# A nanobody against ferrous iron transport protein A

An arginine on a helix marks this site on ferrous iron transport protein A from Pasteurellaceae, with a second arginine in a nearby loop and a partly hydrophobic strand alongside. The binder was a nanobody. All structures and binding outcomes here were computed, not measured.

Target sequence: MQPISLLELKKGQSAVINSILHNPEFGSLDSTVTRRLRDLGFCEKTAITVIAHGFLGSPLAVRLANGAQFSLRAQEAAKIQCCRG

Starting nanobody: QVQLQESGGGLVQAGGSLRLSCAASGSILRILLTDWDRQAPGKQRELVATIRDDGTTNYADSVKGRFTISRDNAKNTVYLQMNSLKPEDTAVYYCNAIIKERSGIKYNYWGQGTQVTVSS

Predicted complex (target, then binder):
């Protein structure tokens, strides 16, 4: 199965995180964002579930396997590559 | 549960300064990081500044040297000092915090936003 962006998952779908990619929209902040996502538990092989999608650039709500919940910026979610099992 | 409240927005002339505040209240064990974002009409939210619980700060290129993020731990309040304001800084400014609640679970919360308008 090819990896897909977290943004391509629909409400209620789950996947496993494959990698975190660079996003030029963050400019010099990109490495800071990547590090903090990893520190928060967005790591390879971690299960992630989409709770809700926003419209027009609104945050994407997700839950990690450990119960942590985050409202990610669309630009953050775009960095997260997932595999559906 | 946690609430974030922004304040300090307003109308200011170009070249002027404003100080925004983001006060956090509720069931907080630890605030892990706080961000300021802004959203101009018709644009996506833009991450502007961030401060971690260890005091580390980072800034978007567009505001480096003009904006300073700081924290008062006694008040659970984060500030954004905005100097040398330009018309392109006009936006609604939102705070966002990642918080470890007393349950031990991490969540992030967004505030309602405060308007900053910079006139030429």
């Amino acid at each position: 199965m090819q990896p897909i962006s977290l943004l391509e998952l629909k409400k209620g779908q789950s996947a496993v995180i494959n990698s975190i990619l660079h996003n030029p929209e963050f400019g010099s902040l990109d490495s800071t964002v990547t590090r903090r996502l990893r520190d928060l538990g967005f790591c390879e092989k971690t299960a992630i579930t989409v709770i809700a999608h926003g419209f027009l650039g609104s945050p994407l709500a997700v839950r990690l396997a450990n119960g942590a919940q985050f409202s990610l910026r669309a630009q953050e979610a775009a960095k997260i590559q997932c595999c559906r099992g | 549960q946690v609430q974030l409240q922004e304040s300090g927005g307003g109308l200011v002339q170009a070249g002027g300064s404003l100080r925004l505040s983001c006060a956090a209240s509720g069931s907080i064990l630890r605030i892990l990081l706080t961000d300021w974002d802004r959203q101009a009409p018709g644009k996506q939210r833009e991450l502007v500044a961030t401060i971690r619980d260890d005091g580390t700060t980072n800034y978007a290129d567009s505001v480096k040297g003009r904006f300073t993020i700081s924290r008062d731990n006694a008040k659970n309040t984060v500030y954004l000092q905005m100097n040398s304001l330009k018309p392109e800084d006009t936006a609604v400014y939102y705070c966002n915090a990642i918080i470890k609640e007393r349950s031990g679970i991490k969540y992030n919360y967004w505030g309602q936003g405060t308007q900053v308008t910079v006139s030429s």

Numbering is sequential along each chain, not by an antibody scheme. At the start, the target's helical arginine, R36, met nanobody L33, D35 and T50, while its loop arginine, R73, met D35, D37, L47 and W110. CDR3 lay along the target strand around F70. Each round began from the best design so far.

## 1. T50→L

T50→L was flagged as probably binding more loosely than the starting design. In CDR2, the threonine had hydrogen-bonded to target R36. Leucine, having no hydroxyl, rested against target T32 instead. That contact, and closer packing of nanobody D35 against target R73, apparently did not repay the loss. The substitution was dropped.

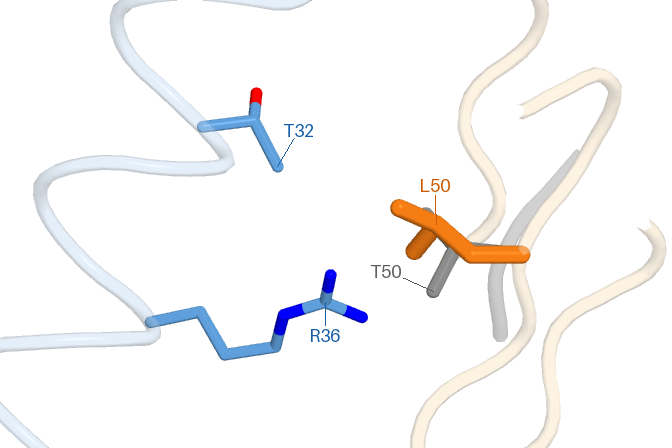
T50→L beside target T32 and R36, with the old side chain gray, the new one orange and the target's residues blue. In every panel, a dashed line is a polar contact in that particular model; some don't hold up in repeat predictions, and the text doesn't count them.

## 2. D35→Q

D35→Q seemed to diminish predicted affinity severely. This CDR1 aspartate had formed salt bridges with target R36 and R73, and with glutamine the complex could not be modelled reliably. Removing the negative charge shared by these arginines was the likely cause, and D35 stayed.

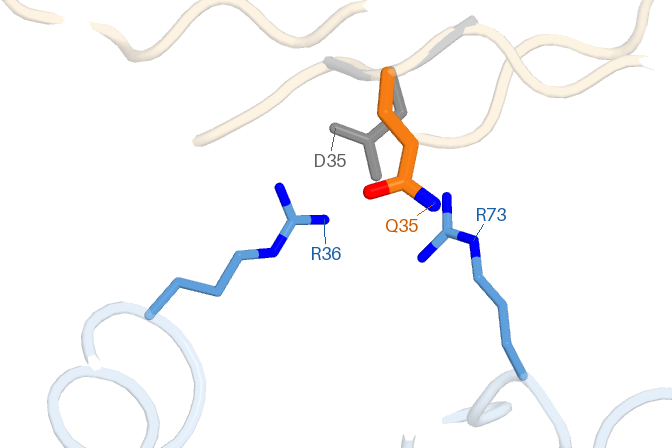
D35→Q laid onto the earlier design's pose, with target R36 and R73.

## 3. L33→Q

With L33→Q in place, the target was predicted to be engaged about as well as before. Glutamine lay against target R36 much as the CDR1 leucine had, suggesting that the position did not need a hydrophobic side chain. Nanobody T50 lost its hydrogen bond to R36, and nanobody R52 neared the similarly charged target R35, at no evident net cost. Leucine was retained.

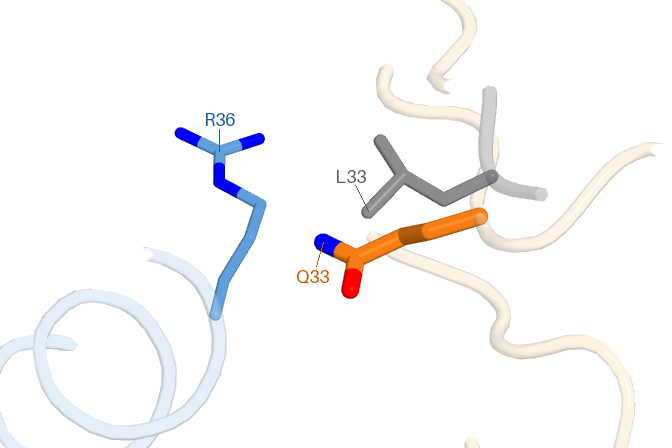
L33→Q next to target R36.

## 4. T50→E

Upon T50→E, the complex was predicted to form less readily. Glutamate turned the hydrogen bond with target R36 into a salt bridge, which would ordinarily suit an arginine. The contacts did not explain the decline, though a longer, charged side chain may have been hard to fit and desolvate so near nanobody D35. Threonine stayed.

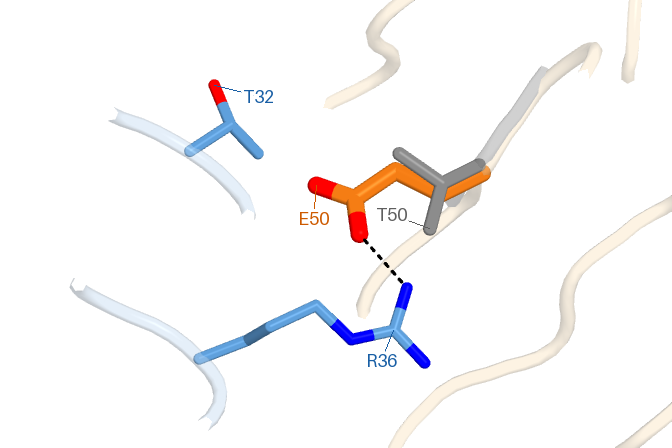
T50→E with target T32 and R36.

## 5. N96→D

The N96→D variant was computed to bind worse and was dropped. At the base of CDR3, asparagine had only grazed target R73. Aspartate made a salt bridge with it, and nanobody W110 gained contact with target S71. These gains left the result unexplained, but R73 already paired with nanobody D35 and D37, so another acid may have been surplus.

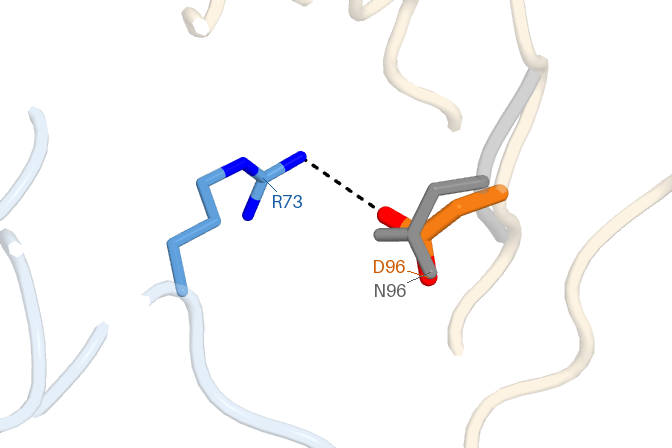
N96→D beside target R73.

## 6. N58→D and I105→Q

N58→D and I105→Q together strengthened predicted binding, and both were carried forward. In CDR2, asparagine had simply leaned on target T32, whereas aspartate also hydrogen-bonded to it and reached target L29. In CDR3, isoleucine had skimmed target G67 and A68, whereas glutamine settled against G67 and hydrogen-bonded to the backbone of target N66. Each offered a polar partner to the target, and the credit could not be divided.

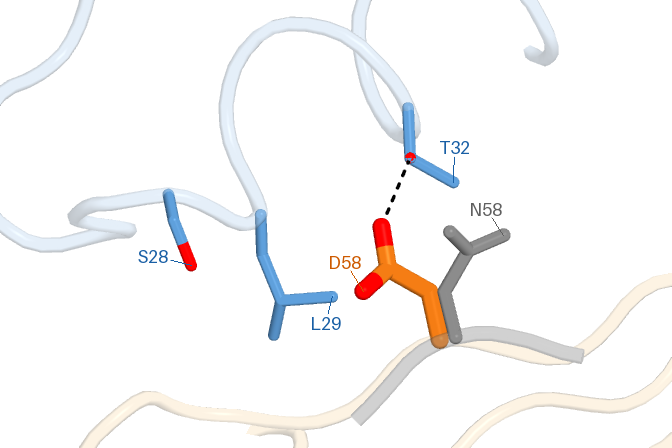
N58→D with target S28, L29 and T32.

## 7. R52→P and K106→H

The pair R52→P and K106→H came out as probably looser than the best design so far. Proline in CDR2 gave up the salt bridge to target D39 and found no lasting partner. In CDR3, lysine had lain against target F70, but histidine only brushed target A68 and Q69. Neighbouring Q105 also lost its bond to the target backbone. Either substitution could have been responsible, and neither was kept.

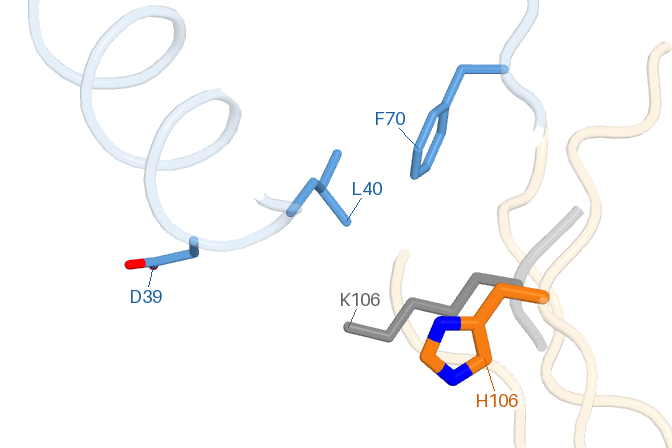
K106→H with target D39, L40 and F70.

## 8. D35→W

D35→W appeared to cut predicted affinity sharply and was discarded. The salt bridges to target R36 and R73 gave way to a model with no dependable binding position. Tryptophan can stack against arginine, but it is uncharged and was probably too bulky for the aspartate's place.

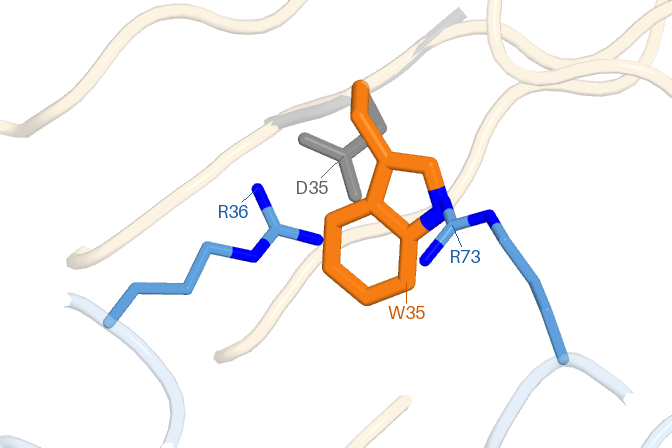
D35→W laid onto the earlier design's pose, with target R36 and R73.

## 9. T50→S

With T50→S, the modelled nanobody held the target less well than the best design so far. Serine preserved the hydrogen bond to target R36, yet nanobody L47 lost contact with target R73, and nanobody D58 with target L29. Since leucine and glutamate had also fallen short, the position seemed to need threonine's compact, branched shape as well as its hydroxyl. T50 remained.

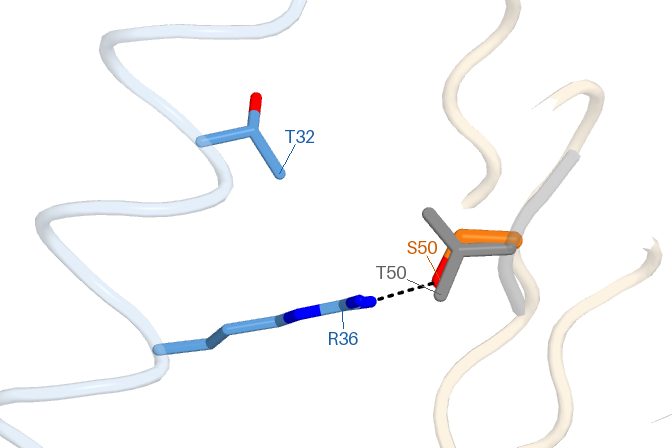
T50→S with target T32 and R36.

## 10. Y107→S

After Y107→S, the complex was expected to form more readily, making this the best design so far. The CDR3 tyrosine had rested on target Q69, while serine only skirted Q69 and F70. Nanobody W110 gained a hydrogen bond to the backbone of target S71, so removing the ring may have let this segment sit better along the strand. The gain came despite the loss of nanobody R52's salt bridge to target D39, and of packing by nanobody D58 and I98 against target T32 and F70, respectively.

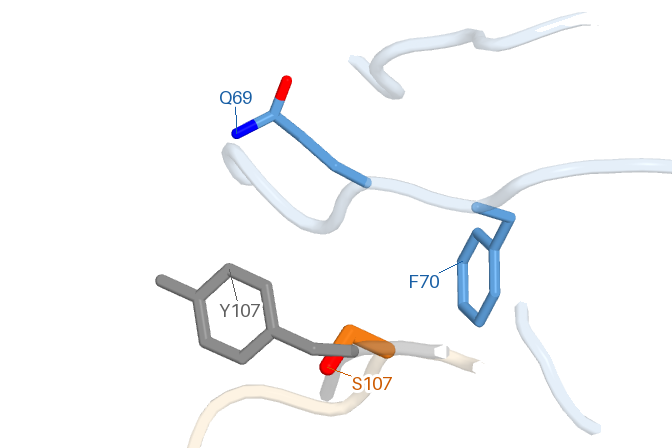
Y107→S beside target Q69 and F70.

## 11. Y59→R and N96→R

The variant carrying Y59→R and N96→R was predicted to bind worse and was set aside. Position 59 in CDR2 stayed at the fringe of target S28 and L29. The new R96 hydrogen-bonded to the backbone of target S71, while nanobody W110 lost its own bond there. R96 also brought positive charge close to target R36 and R73. Repulsion was a plausible cause, though it was not isolated, and the return of the contacts lost in round 10 did not compensate.

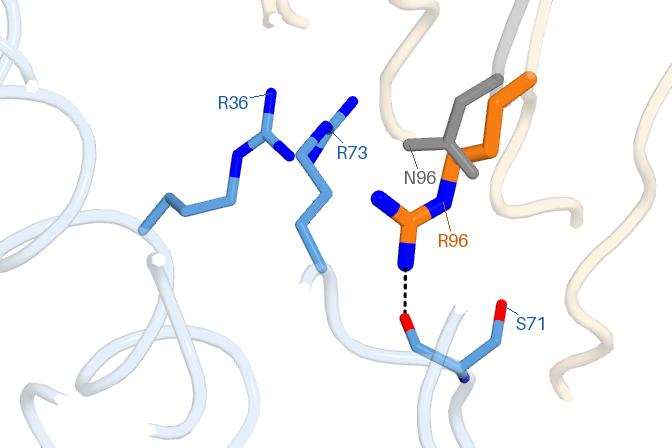
N96→R with target R36, S71 and R73.

## 12. D35→Y and S107→N

D35→Y with S107→N greatly weakened predicted binding, and both were rejected. The complex was too uncertain for contacts to be assigned to either residue. Serine had only lightly touched target Q69 and F70, whereas aspartate had bridged target R36 and R73. Given rounds 2 and 8, losing that charge was the likelier cause.

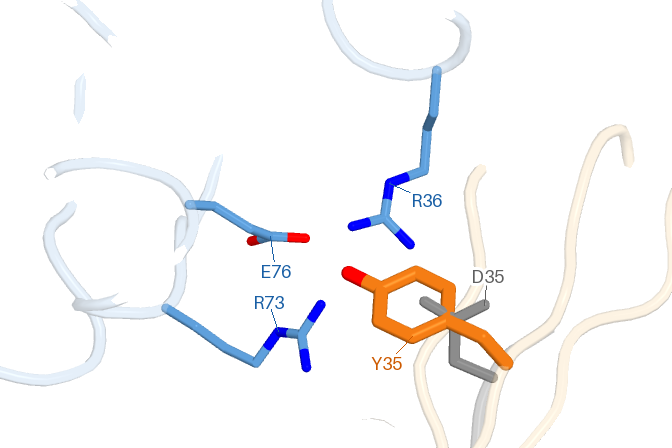
D35→Y with target R36, R73 and E76.

## 13. L33→A

L33→A was marked as probably tighter than the best design so far and was adopted. Leucine had pressed against target R36, which alanine hardly reached, but I98 of CDR3 now met the arginine. Because the similarly sized glutamine had changed little, the benefit seemed to come from making room around R36.

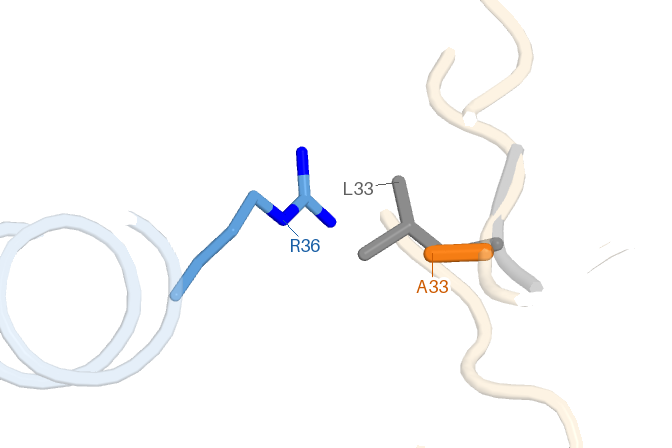
L33→A next to target R36.

## 14. D58→E and Y59→R

D58→E and Y59→R seemed to leave predicted affinity intact. Glutamate kept the hydrogen bond to target T32 and shifted its packing from target L29 to T32. Arginine, like tyrosine, remained at the edge of target S28 and L29, and nanobody K64 lost its hydrogen bond to S28. This part of CDR2 looked tolerant, but neither substitution was carried forward.

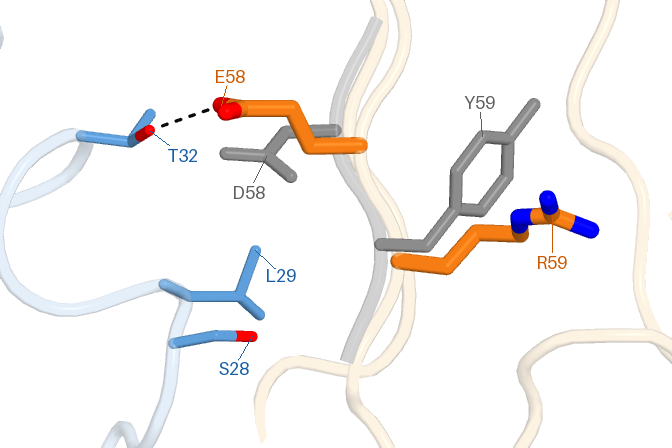
D58→E and Y59→R with target S28, L29 and T32.

## 15. D58→N and Q105→L

With D58→N and Q105→L in place, predicted engagement roughly matched the best design so far. Asparagine lost the hydrogen bond to target T32 and made only glancing contact with it and target L29. Glutamine had by then been resting on target A68, and leucine lay against G67 instead. Unless the effects cancelled, neither residue introduced in round 6 was essential in this background. D58 and Q105 stayed.

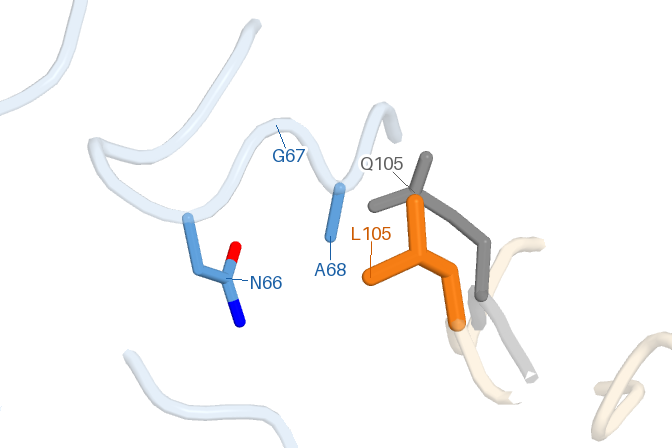
Q105→L with target N66, G67 and A68.

## 16. A33→W and N96→Y

Upon A33→W and N96→Y, the complex was computed to form far less readily. Tryptophan restored close contact between position 33 and target R36. Tyrosine, like asparagine, only grazed target R36 and R73, and also brushed target S71. Nanobody D37 and L47 lost their packing against R73, and Q105 drew away from target A68. The rings probably crowded the arginines, though neither could be blamed alone, and both were dropped.

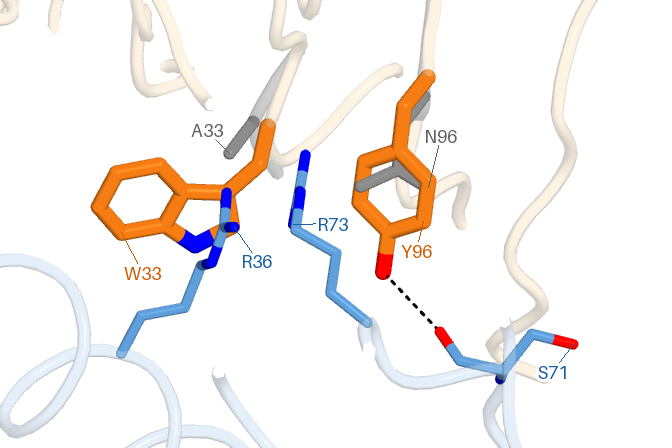
N96→Y and A33→W with target R36, S71 and R73.

## 17. A33→L and Q105→I

The A33→L and Q105→I variant bound worse in the prediction and was not kept. Isoleucine touched target A68 as glutamine had. Leucine returned to target R36, while nanobody I98 lost contact with it and L47 with target R73. Nanobody R52 regained its salt bridge to target D39, to no net benefit. Round 13 pointed to the leucine as the likelier cause.

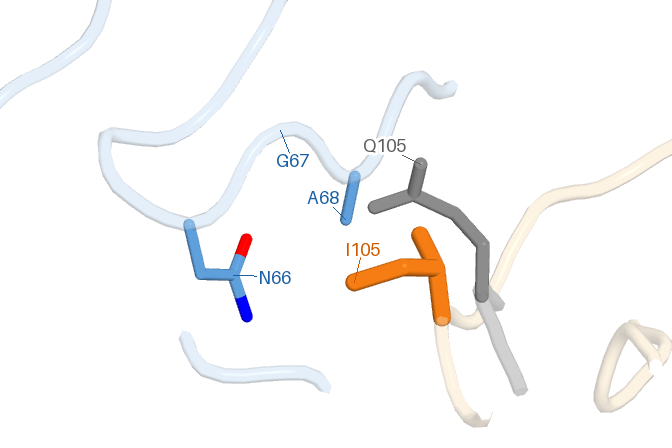
Q105→I with target N66, G67 and A68.

## 18. D35→Q

D35→Q, made on the best design so far, weakened predicted binding greatly. Unlike in round 2, its contacts could be read: glutamine hydrogen-bonded to target R36 and R73 in place of the salt bridges and lay against R36. Nanobody K106 gained a bond to the backbone of target D39, but nanobody T50, Q105 and N108 lost contacts with target R36, A68 and F70, respectively. Neutral hydrogen bonds apparently could not replace the charge, so D35 was retained.

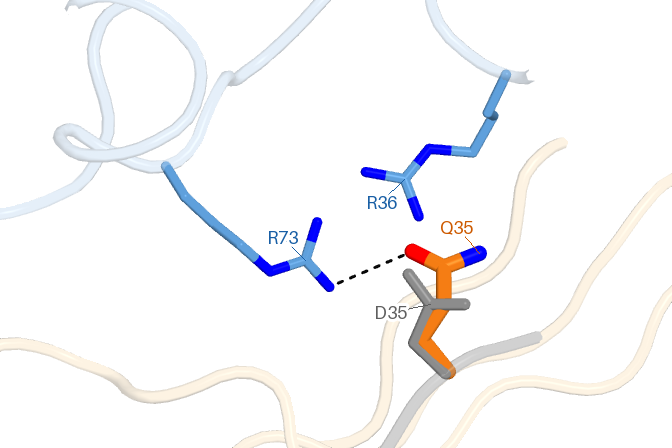
D35→Q with target R36 and R73.

## The final design

The best design overall came from round 13 and carried L33→A, N58→D, I105→Q and Y107→S. It was predicted to bind far better than the start, with a confidently modelled interface.

Final nanobody: QVQLQESGGGLVQAGGSLRLSCAASGSILRILATDWDRQAPGKQRELVATIRDDGTTDYADSVKGRFTISRDNAKNTVYLQMNSLKPEDTAVYYCNAIIKERSGQKSNYWGQGTQVTVSS

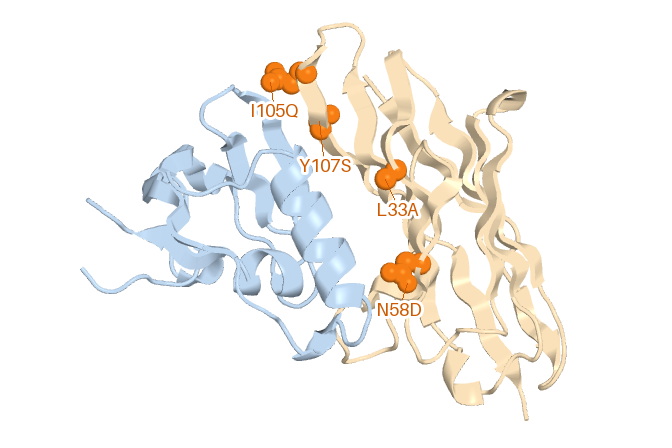
The whole final complex, with the target pale blue, the nanobody pale orange and the side chains that differ from the start as orange spheres.

## What this target wants

Above all, the predictions favored an aspartate at nanobody position 35, paired with target R36 and R73, and a threonine at 50, hydrogen-bonded to R36. Nanobody D37, L47 and W110 enclosed R73, and I98 met target R36 and L40, though these were never varied.

The predictions also favored small side chains at nanobody positions 33 and 107, where less direct contact accompanied new contacts by I98 and W110. Along the target strand, K106, N108 and W110 held F70 and the S71 backbone. An acid at 58 could hydrogen-bond to target T32, but this position and 105 appeared flexible, and R52's salt bridge to target D39 was dispensable.

The changes to avoid, by these predictions, were removing the charge at 35, replacing T50, and adding bulk or charge at 96, where asparagine was never bettered. Extra acids at 50 and 96 formed salt bridges yet lowered predicted affinity, so the target's arginines seemed to want well-placed negative charge and enough room around them.